Biochemist: What are the two sequences?

Structural biologist: The target is a RimJ/RimL family protein N-acetyltransferase from Sinobacterium caligoides: MRCREARLEDAVAVLQLFHKLDVESDYMLFEPGERTTTVCEQEAIIRSFTQDTTKRMFVAEDGQQICGLCILQGGSLNRNKHVASLVIGVEKAYWRSGVGSLLMDTILSIAEAAAITRLELTVHSTNARAVKLYQRFGFVIEGERRGSINLEGTRVDEYYMARLSPAVASA

The starting design is an 85-residue minibinder: GLSREERRRRLARRLRRLYRNFKRIFRFFSEEELEEIFLSDDFFDFLSSFIFQVEFFQPKNLSPEEWKRLQEFRRLVREYYELSQ

Structure prediction before any mutation:
């Protein structure tokens, strides 16, 4: 199992992963069947990520299978280039196999190398597995976006979570 | 009937006119950045990436109406791209 940057040839497999996440997880924005992204559009997305140093897309692979991904989006301005937002998605069959931790380790290494001192994300408050993963890696809850998600007629809250680099956190 | 190239040109003009209608959707970019997008040979790539990023990072900043307008604009750009092939 290893983590690497997404490539153009991954477009079909990445799109298939997103479709799996839409079905398997209550935590994606799209309901099953709502995602209309074409393979050409997925290729365009990956191409844009390879051409822009402020955003990165990584995949976790098990042999030939892409089983997870992470997306890192940094700021482009002097006042916000130290901040990046992240998303992690892992196929359900690979939960509890260390894929989430592998992706997070990769993100932290990249953040250090890029002088990113604040990482931030949103996560459904009901996604206990993701919240525990983020907390293990030093993320803390900074706020709650109440009722921001409609999940099958039920309003779900999101947490705003962030991690400050050890140097900033100790100051 | 209209040739493939004439249909493409008509769609391009429609896309440019619709730009002003979607200005609220693009409020996260400066006017200079928005102009650069529309002058780019690769605006299909840029728009695809922008919509992807809104999906994951900015959905809480768009109204349902703004999201619908963005999806309508995406469909027109997709049609334009297909006519260019």
């Amino acid at each position: 199992m290893r983590c690497r940057e997404a490539r153009l040839e991954d477009a079909v497999a990445v799109l298939q992963l997103f479709h799996k996440l839409d079905v398997e997880s209550d935590y994606m924005l799209f309901e099953p069947g709502e995602r209309t992204t074409t393979v050409c559009e997925q290729e365009a997305i990956i191409r844009s990520f390879t051409q822009d140093t402020t955003k990165r897309m990584f995949v976790a692979e098990d042999g030939q299978q892409i089983c997870g991904l992470c997306i890192l989006q940094g700021g482009s301005l002097n006042r916000n280039k130290h901040v990046a937002s992240l998303v992690i998605g892992v196929e359900k069959a690979y939960w509890r196999s260390g894929v989430g931790s592998l992706l997070m380790d990769t993100i932290l290494s990249i953040a250090e190398a890029a002088a990113i001192t604040r990482l931030e994300l949103t996560v459904h408050s009901t996604n206990a597995r993701a919240v525990k993963l983020y907390q293990r890696f030093g993320f803390v809850i900074e706020g709650e976006r109440r009722g921001s998600i409609n999940l099958e007629g039920t309003r779900v809250d999101e947490y705003y979570m962030a991690r400050l680099s050890p140097a900033v956190a100790s100051a | 009937g209209l040739s493939r190239e004439e249909r493409r040109r008509r769609l391009a003009r429609r896309l440019r006119r619709l730009y002003r209608n979607f200005k609220r959707i693009f409020r996260f970019f400066s006017e200079e950045e928005l102009e650069e997008i529309f002058l780019s040979d690769d605006f299909f790539d840029f728009l695809s990436s922008f919509i992807f990023q809104v999906e994951f990072f900015q959905p809480k900043n768009l109204s349902p109406e703004e999201w619908k307008r963005l999806q309508e604009f995406r469909r027109l750009v997709r049609e334009y791209y297909e006519l260019s092939q």

Biochemist: And the site?

Structural biologist: The binder's third and fourth helices face a hydrophobic target patch including Phe18, Ile45, Phe49, Ile71 and Val87, bordered by charged residues such as Glu41, Arg47 and Arg145. All structures and binding effects here are computed, not measured. Each candidate is compared with the template, the best design so far.

Biochemist: What happens with aspartate 45 to isoleucine, phenylalanine 52 to lysine and arginine 74 to tyrosine?

Structural biologist: A large predicted loss, with no reliable binding pose. Binder Asp45 and Arg74 formed salt bridges with target Arg47 and Glu41, while Phe52 sat in the hydrophobic patch. Burying lysine there is probably costly, but the substitutions aren't separated.

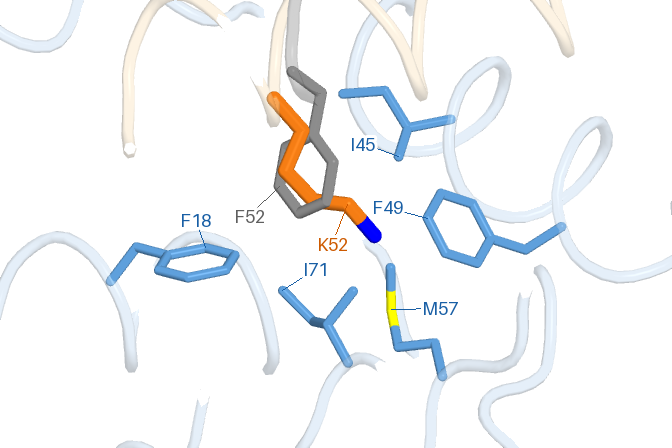
Phenylalanine 52 to lysine near target Phe18, Ile45 and Phe49, with the old side chain gray, the new orange and target residues blue. These views use one predicted model apiece and draw its polar contacts as dashes; the description keeps to bonds found in a majority of the models.

Biochemist: Phenylalanine 52 to leucine alone?

Structural biologist: The modelled interaction gets much weaker, and the binder's placement becomes uncertain. The ring touched target Phe18, Ile45, Phe49, Met57 and Ile71. Leucine is hydrophobic too, but presumably lacks the size and flat shape to fill that space.

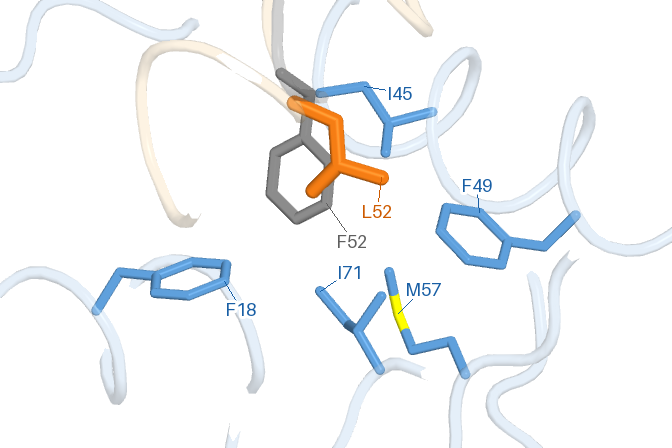
Phenylalanine 52 to leucine among target Phe18, Ile45, Phe49, Met57 and Ile71.

Biochemist: Tryptophan 67 to glutamate?

Structural biologist: That is expected to reduce affinity sharply, and no dependable pose emerges. From the fourth helix, Trp67 lay against target loop residue Phe30. A carboxylate is probably a poor substitute for that aromatic surface.

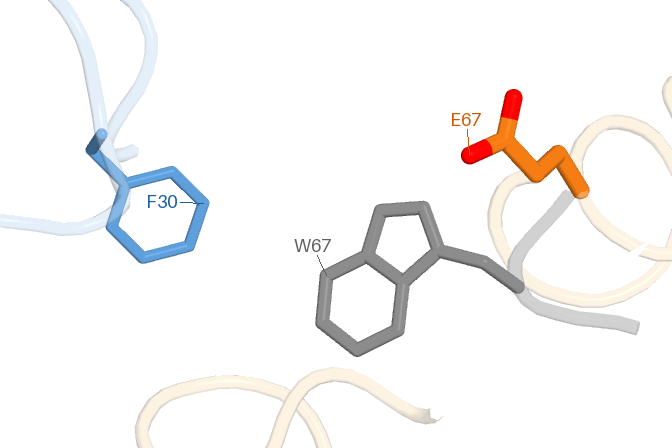
Tryptophan 67 to glutamate beside target Phe30.

Biochemist: Phenylalanine 56 to methionine?

Structural biologist: A large predicted gain, and this becomes the template. Methionine touches the same target residues, Phe18, Ile71 and Val87, so the contacts alone don't explain it. Its flexible chain may fit them better than a rigid ring.

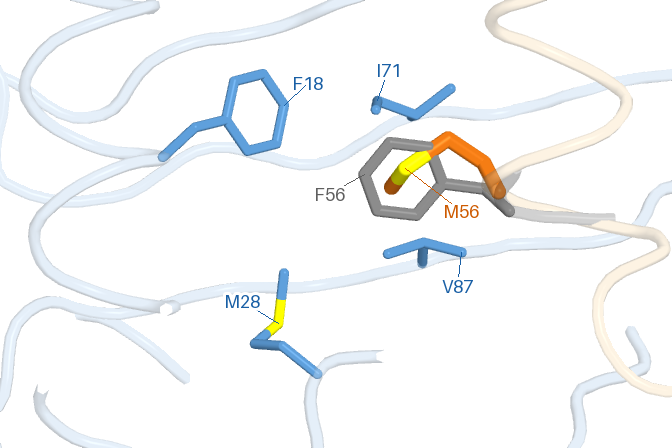
Phenylalanine 56 to methionine near target Phe18, Ile71 and Val87.

Biochemist: Phenylalanine 52 to valine, glutamine 53 to tyrosine and glutamate 55 to glutamine?

Structural biologist: Far inferior by the score, without a trustworthy pose. Binder Gln53 contacted target Phe49 and Gln73, and Glu55 contacted Phe30. Given the leucine result, shrinking Phe52 could be explanation enough.

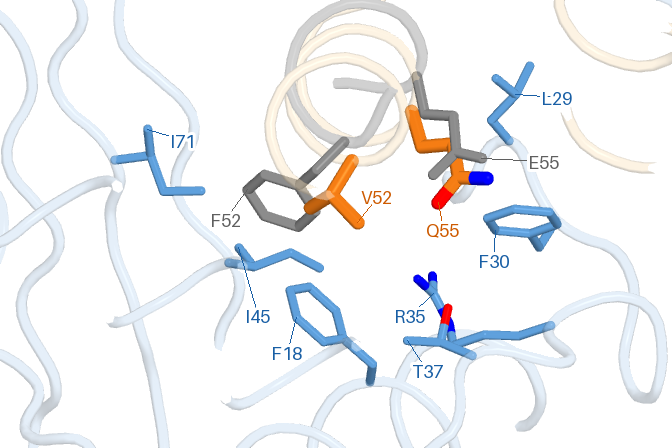
Phenylalanine 52 to valine and glutamate 55 to glutamine near target Phe18, Phe30 and Ile45.

Biochemist: Phenylalanine 52 to tryptophan, glutamate 55 to glutamine and arginine 74 to valine?

Structural biologist: The modelled interaction weakens greatly, leaving the pose unresolved. Tryptophan may overfill Phe52's space, but valine also cannot make Arg74's hydrogen bond to target Thr37, so the cause is ambiguous.

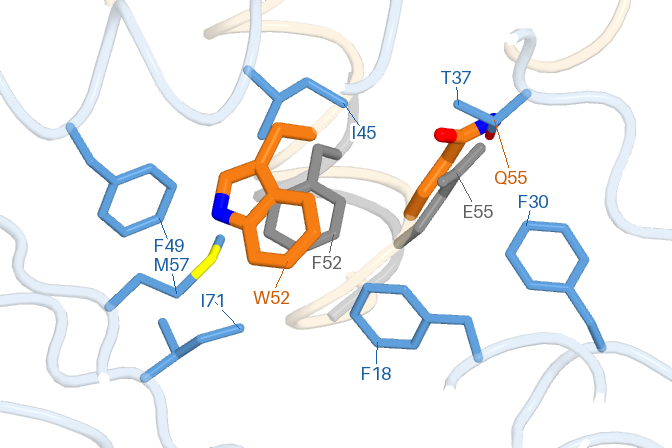
Phenylalanine 52 to tryptophan and glutamate 55 to glutamine near target Phe18, Phe30 and Phe49.

Biochemist: Serine 48 to tryptophan?

Structural biologist: A predicted loss. The binder's serine only grazed the target. Tryptophan rests on target Glu41 and Ala44, but binder Phe44 loses both of those and Cys40. The bulky ring seems to displace its neighbour.

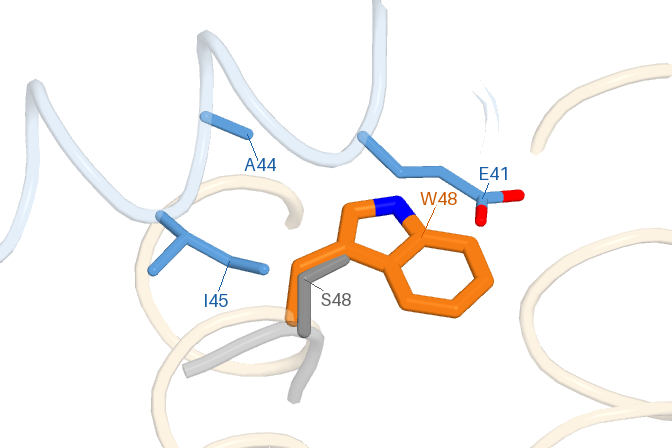
Serine 48 to tryptophan beside target Glu41, Ala44 and Ile45.

Biochemist: That same substitution with phenylalanine 52 to tryptophan and phenylalanine 57 to asparagine?

Structural biologist: Much inferior by the score, with no credible pose. Binder Phe57 covered target strand residues Ile71, Gln73, Ser85, Leu86 and Val87. Small, polar asparagine is unlikely to replace that packing, though either tryptophan could contribute.

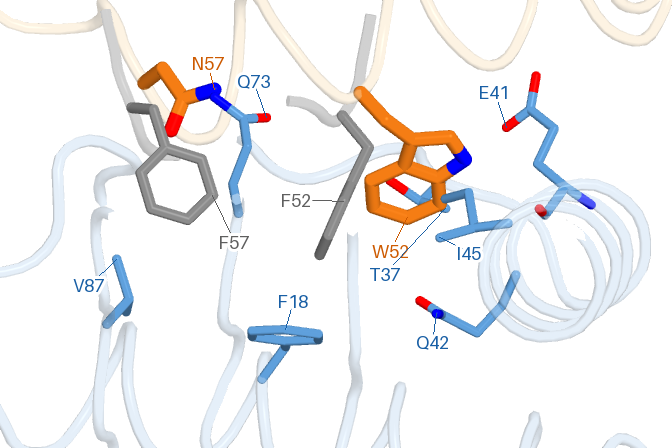
Phenylalanine 52 to tryptophan and phenylalanine 57 to asparagine near target Phe18, Ile45 and Val87.

Biochemist: Aspartate 45 to alanine, glutamate 55 to methionine and lysine 60 to proline?

Structural biologist: These are expected to reduce affinity substantially. Methionine keeps the contact with target Phe30, but alanine gives up the Arg47 salt bridge and proline the backbone hydrogen bond to Arg145. Packing on target Leu29 disappears too, perhaps because proline distorts the helix.

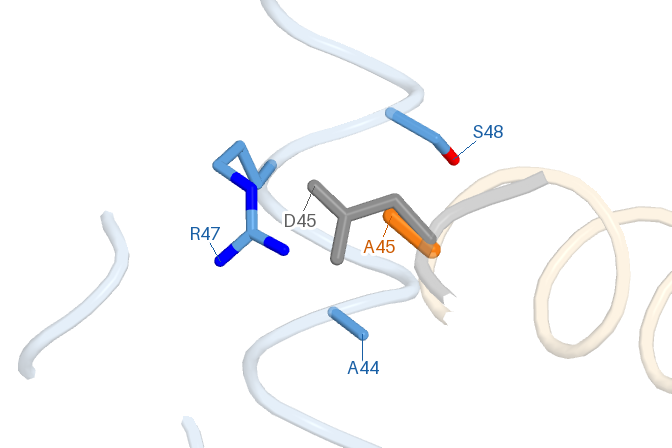
Aspartate 45 to alanine near target Ala44, Arg47 and Ser48.

Biochemist: Arginine 78 to glutamine?

Structural biologist: Essentially no predicted change, so the template stays. The salt bridge to target Glu41 goes, and binder Arg74 shifts its hydrogen bond from target Thr37 to Thr36. That bridge appears dispensable.

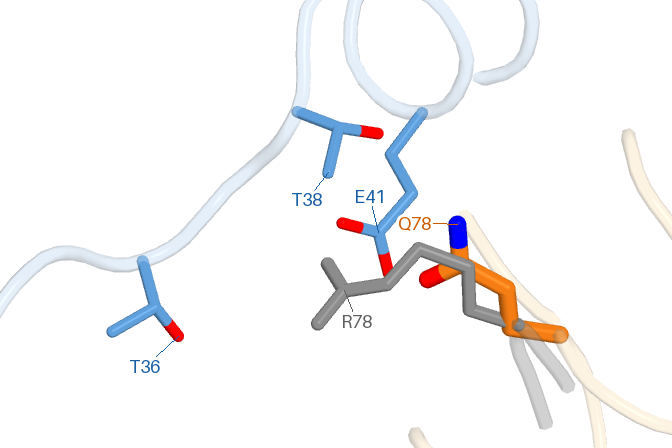
Arginine 78 to glutamine near target Thr36, Thr38 and Glu41.

Biochemist: Arginine 78 to proline?

Structural biologist: The modelled interaction gets far weaker. Position 78 loses contact, and binder Pro59 and Trp67 leave target Leu29. Since glutamine was tolerated, disruption of the fourth helix is a likelier cause than the missing charge.

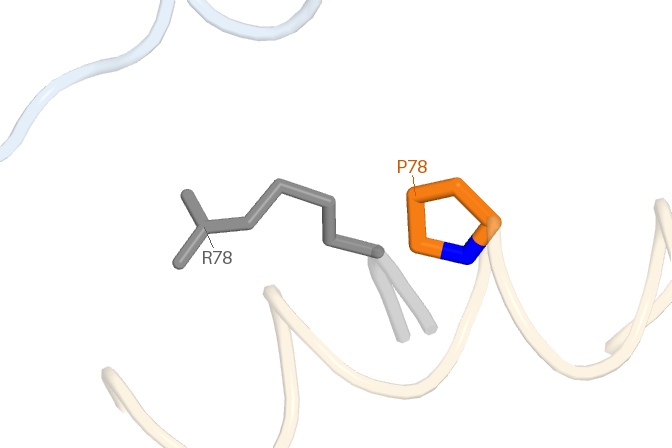
Arginine 78 to proline, with no target residue close enough to draw.

Biochemist: Phenylalanine 52 to isoleucine, proline 59 to leucine and asparagine 61 to threonine?

Structural biologist: A large predicted loss, and the pose is uncertain. Binder Pro59 touched target Leu29, while Asn61 had no stable partner. Losing Phe52's ring is again the suspect, though it isn't isolated.

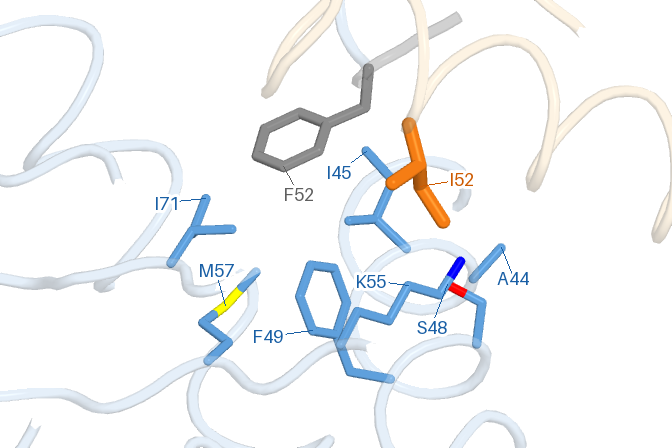
Phenylalanine 52 to isoleucine near target Ile45, Phe49 and Met57.

Biochemist: Arginine 74 to glycine?

Structural biologist: It is expected to reduce affinity greatly, with no convincing pose. Arg74 hydrogen-bonded to target Thr37 and leaned on Glu41. Glycine removes that side chain and may also loosen the fourth helix.

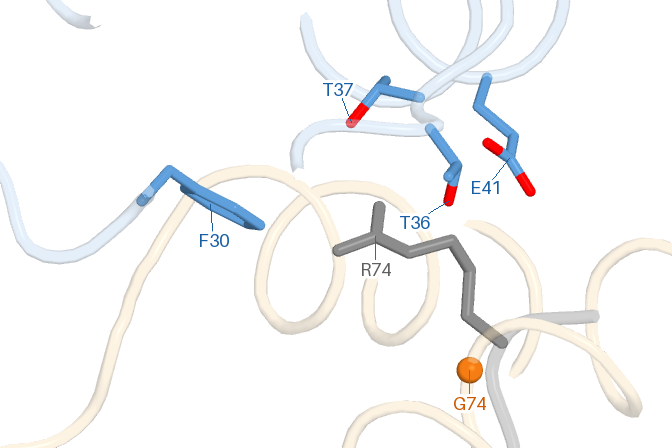
Arginine 74 to glycine near target Thr36, Thr37 and Glu41.

Biochemist: Phenylalanine 46 to lysine, serine 48 to methionine and proline 59 to glycine?

Structural biologist: The modelled interaction gets stronger, making this the template. Met48 reaches target Glu41 and Ala44 without displacing binder Phe44 as tryptophan did. Lys46 and Gly59 only brush the target, and binder Asn61 gains a hydrogen bond to target Arg145, while Arg74 loses its bond to Thr37. No single substitution can be credited.

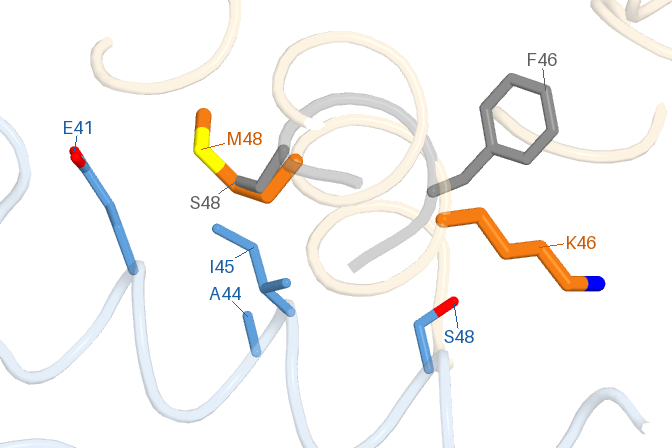
Serine 48 to methionine and phenylalanine 46 to lysine near target Glu41, Ala44 and Ser48.

Biochemist: Phenylalanine 38 to leucine, phenylalanine 43 to alanine and asparagine 61 to aspartate?

Structural biologist: Superior by the score, so all three are kept. Binder positions 38 and 43 make no lasting target contact before or after. Asp61 turns the hydrogen bond with target Arg145 into a salt bridge, and binder Gln53 gains a hydrogen bond to target Lys55, although Arg74 loses a salt bridge to Glu41. The new charge pair plausibly helps, but isn't tested alone.

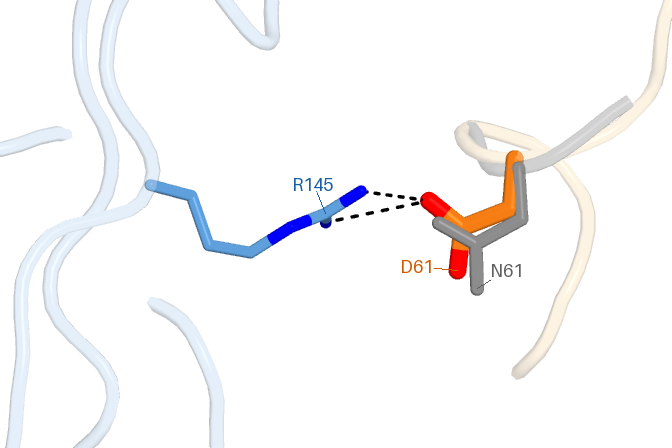
Asparagine 61 to aspartate beside target Arg145.

Biochemist: Which design is best overall?

Structural biologist: That one, a large predicted gain over the start with a confidently modelled interface. It carries Leu38, Ala43, Lys46, Met48, Met56, Gly59 and Asp61: GLSREERRRRLARRLRRLYRNFKRIFRFFSEEELEEILLSDDAFDKLMSFIFQVEMFQGKDLSPEEWKRLQEFRRLVREYYELSQ

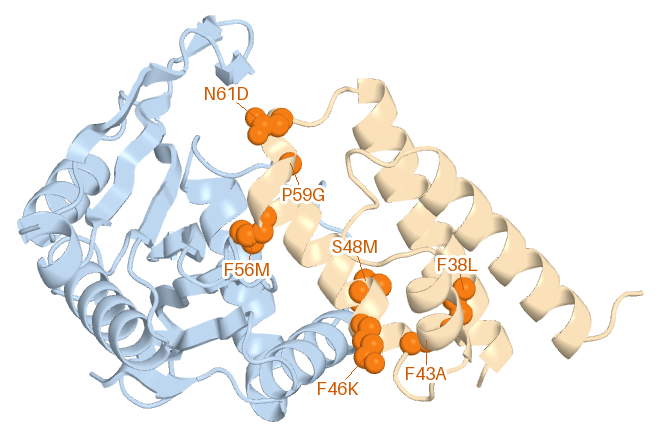
The final complex, with the target pale blue, the binder pale orange and substituted side chains as orange spheres.

Biochemist: So what does this target want from a binder?

Structural biologist: The predictions favor a hydrophobic core with phenylalanine at binder position 52, flexible methionine at 56, and Trp67 against target Phe30. Phe57 covers the target's strands, though it was never changed alone. Around that core, the best design has methionine at 48, Asp45 and Asp61 paired with target Arg47 and Arg145, and Lys60 with target Glu158. Position 78 accepts glutamine as well as arginine. The predictions disfavor replacing Phe52, glutamate at 67, tryptophan at 48, and helix breakers such as glycine at 74 or proline at 78.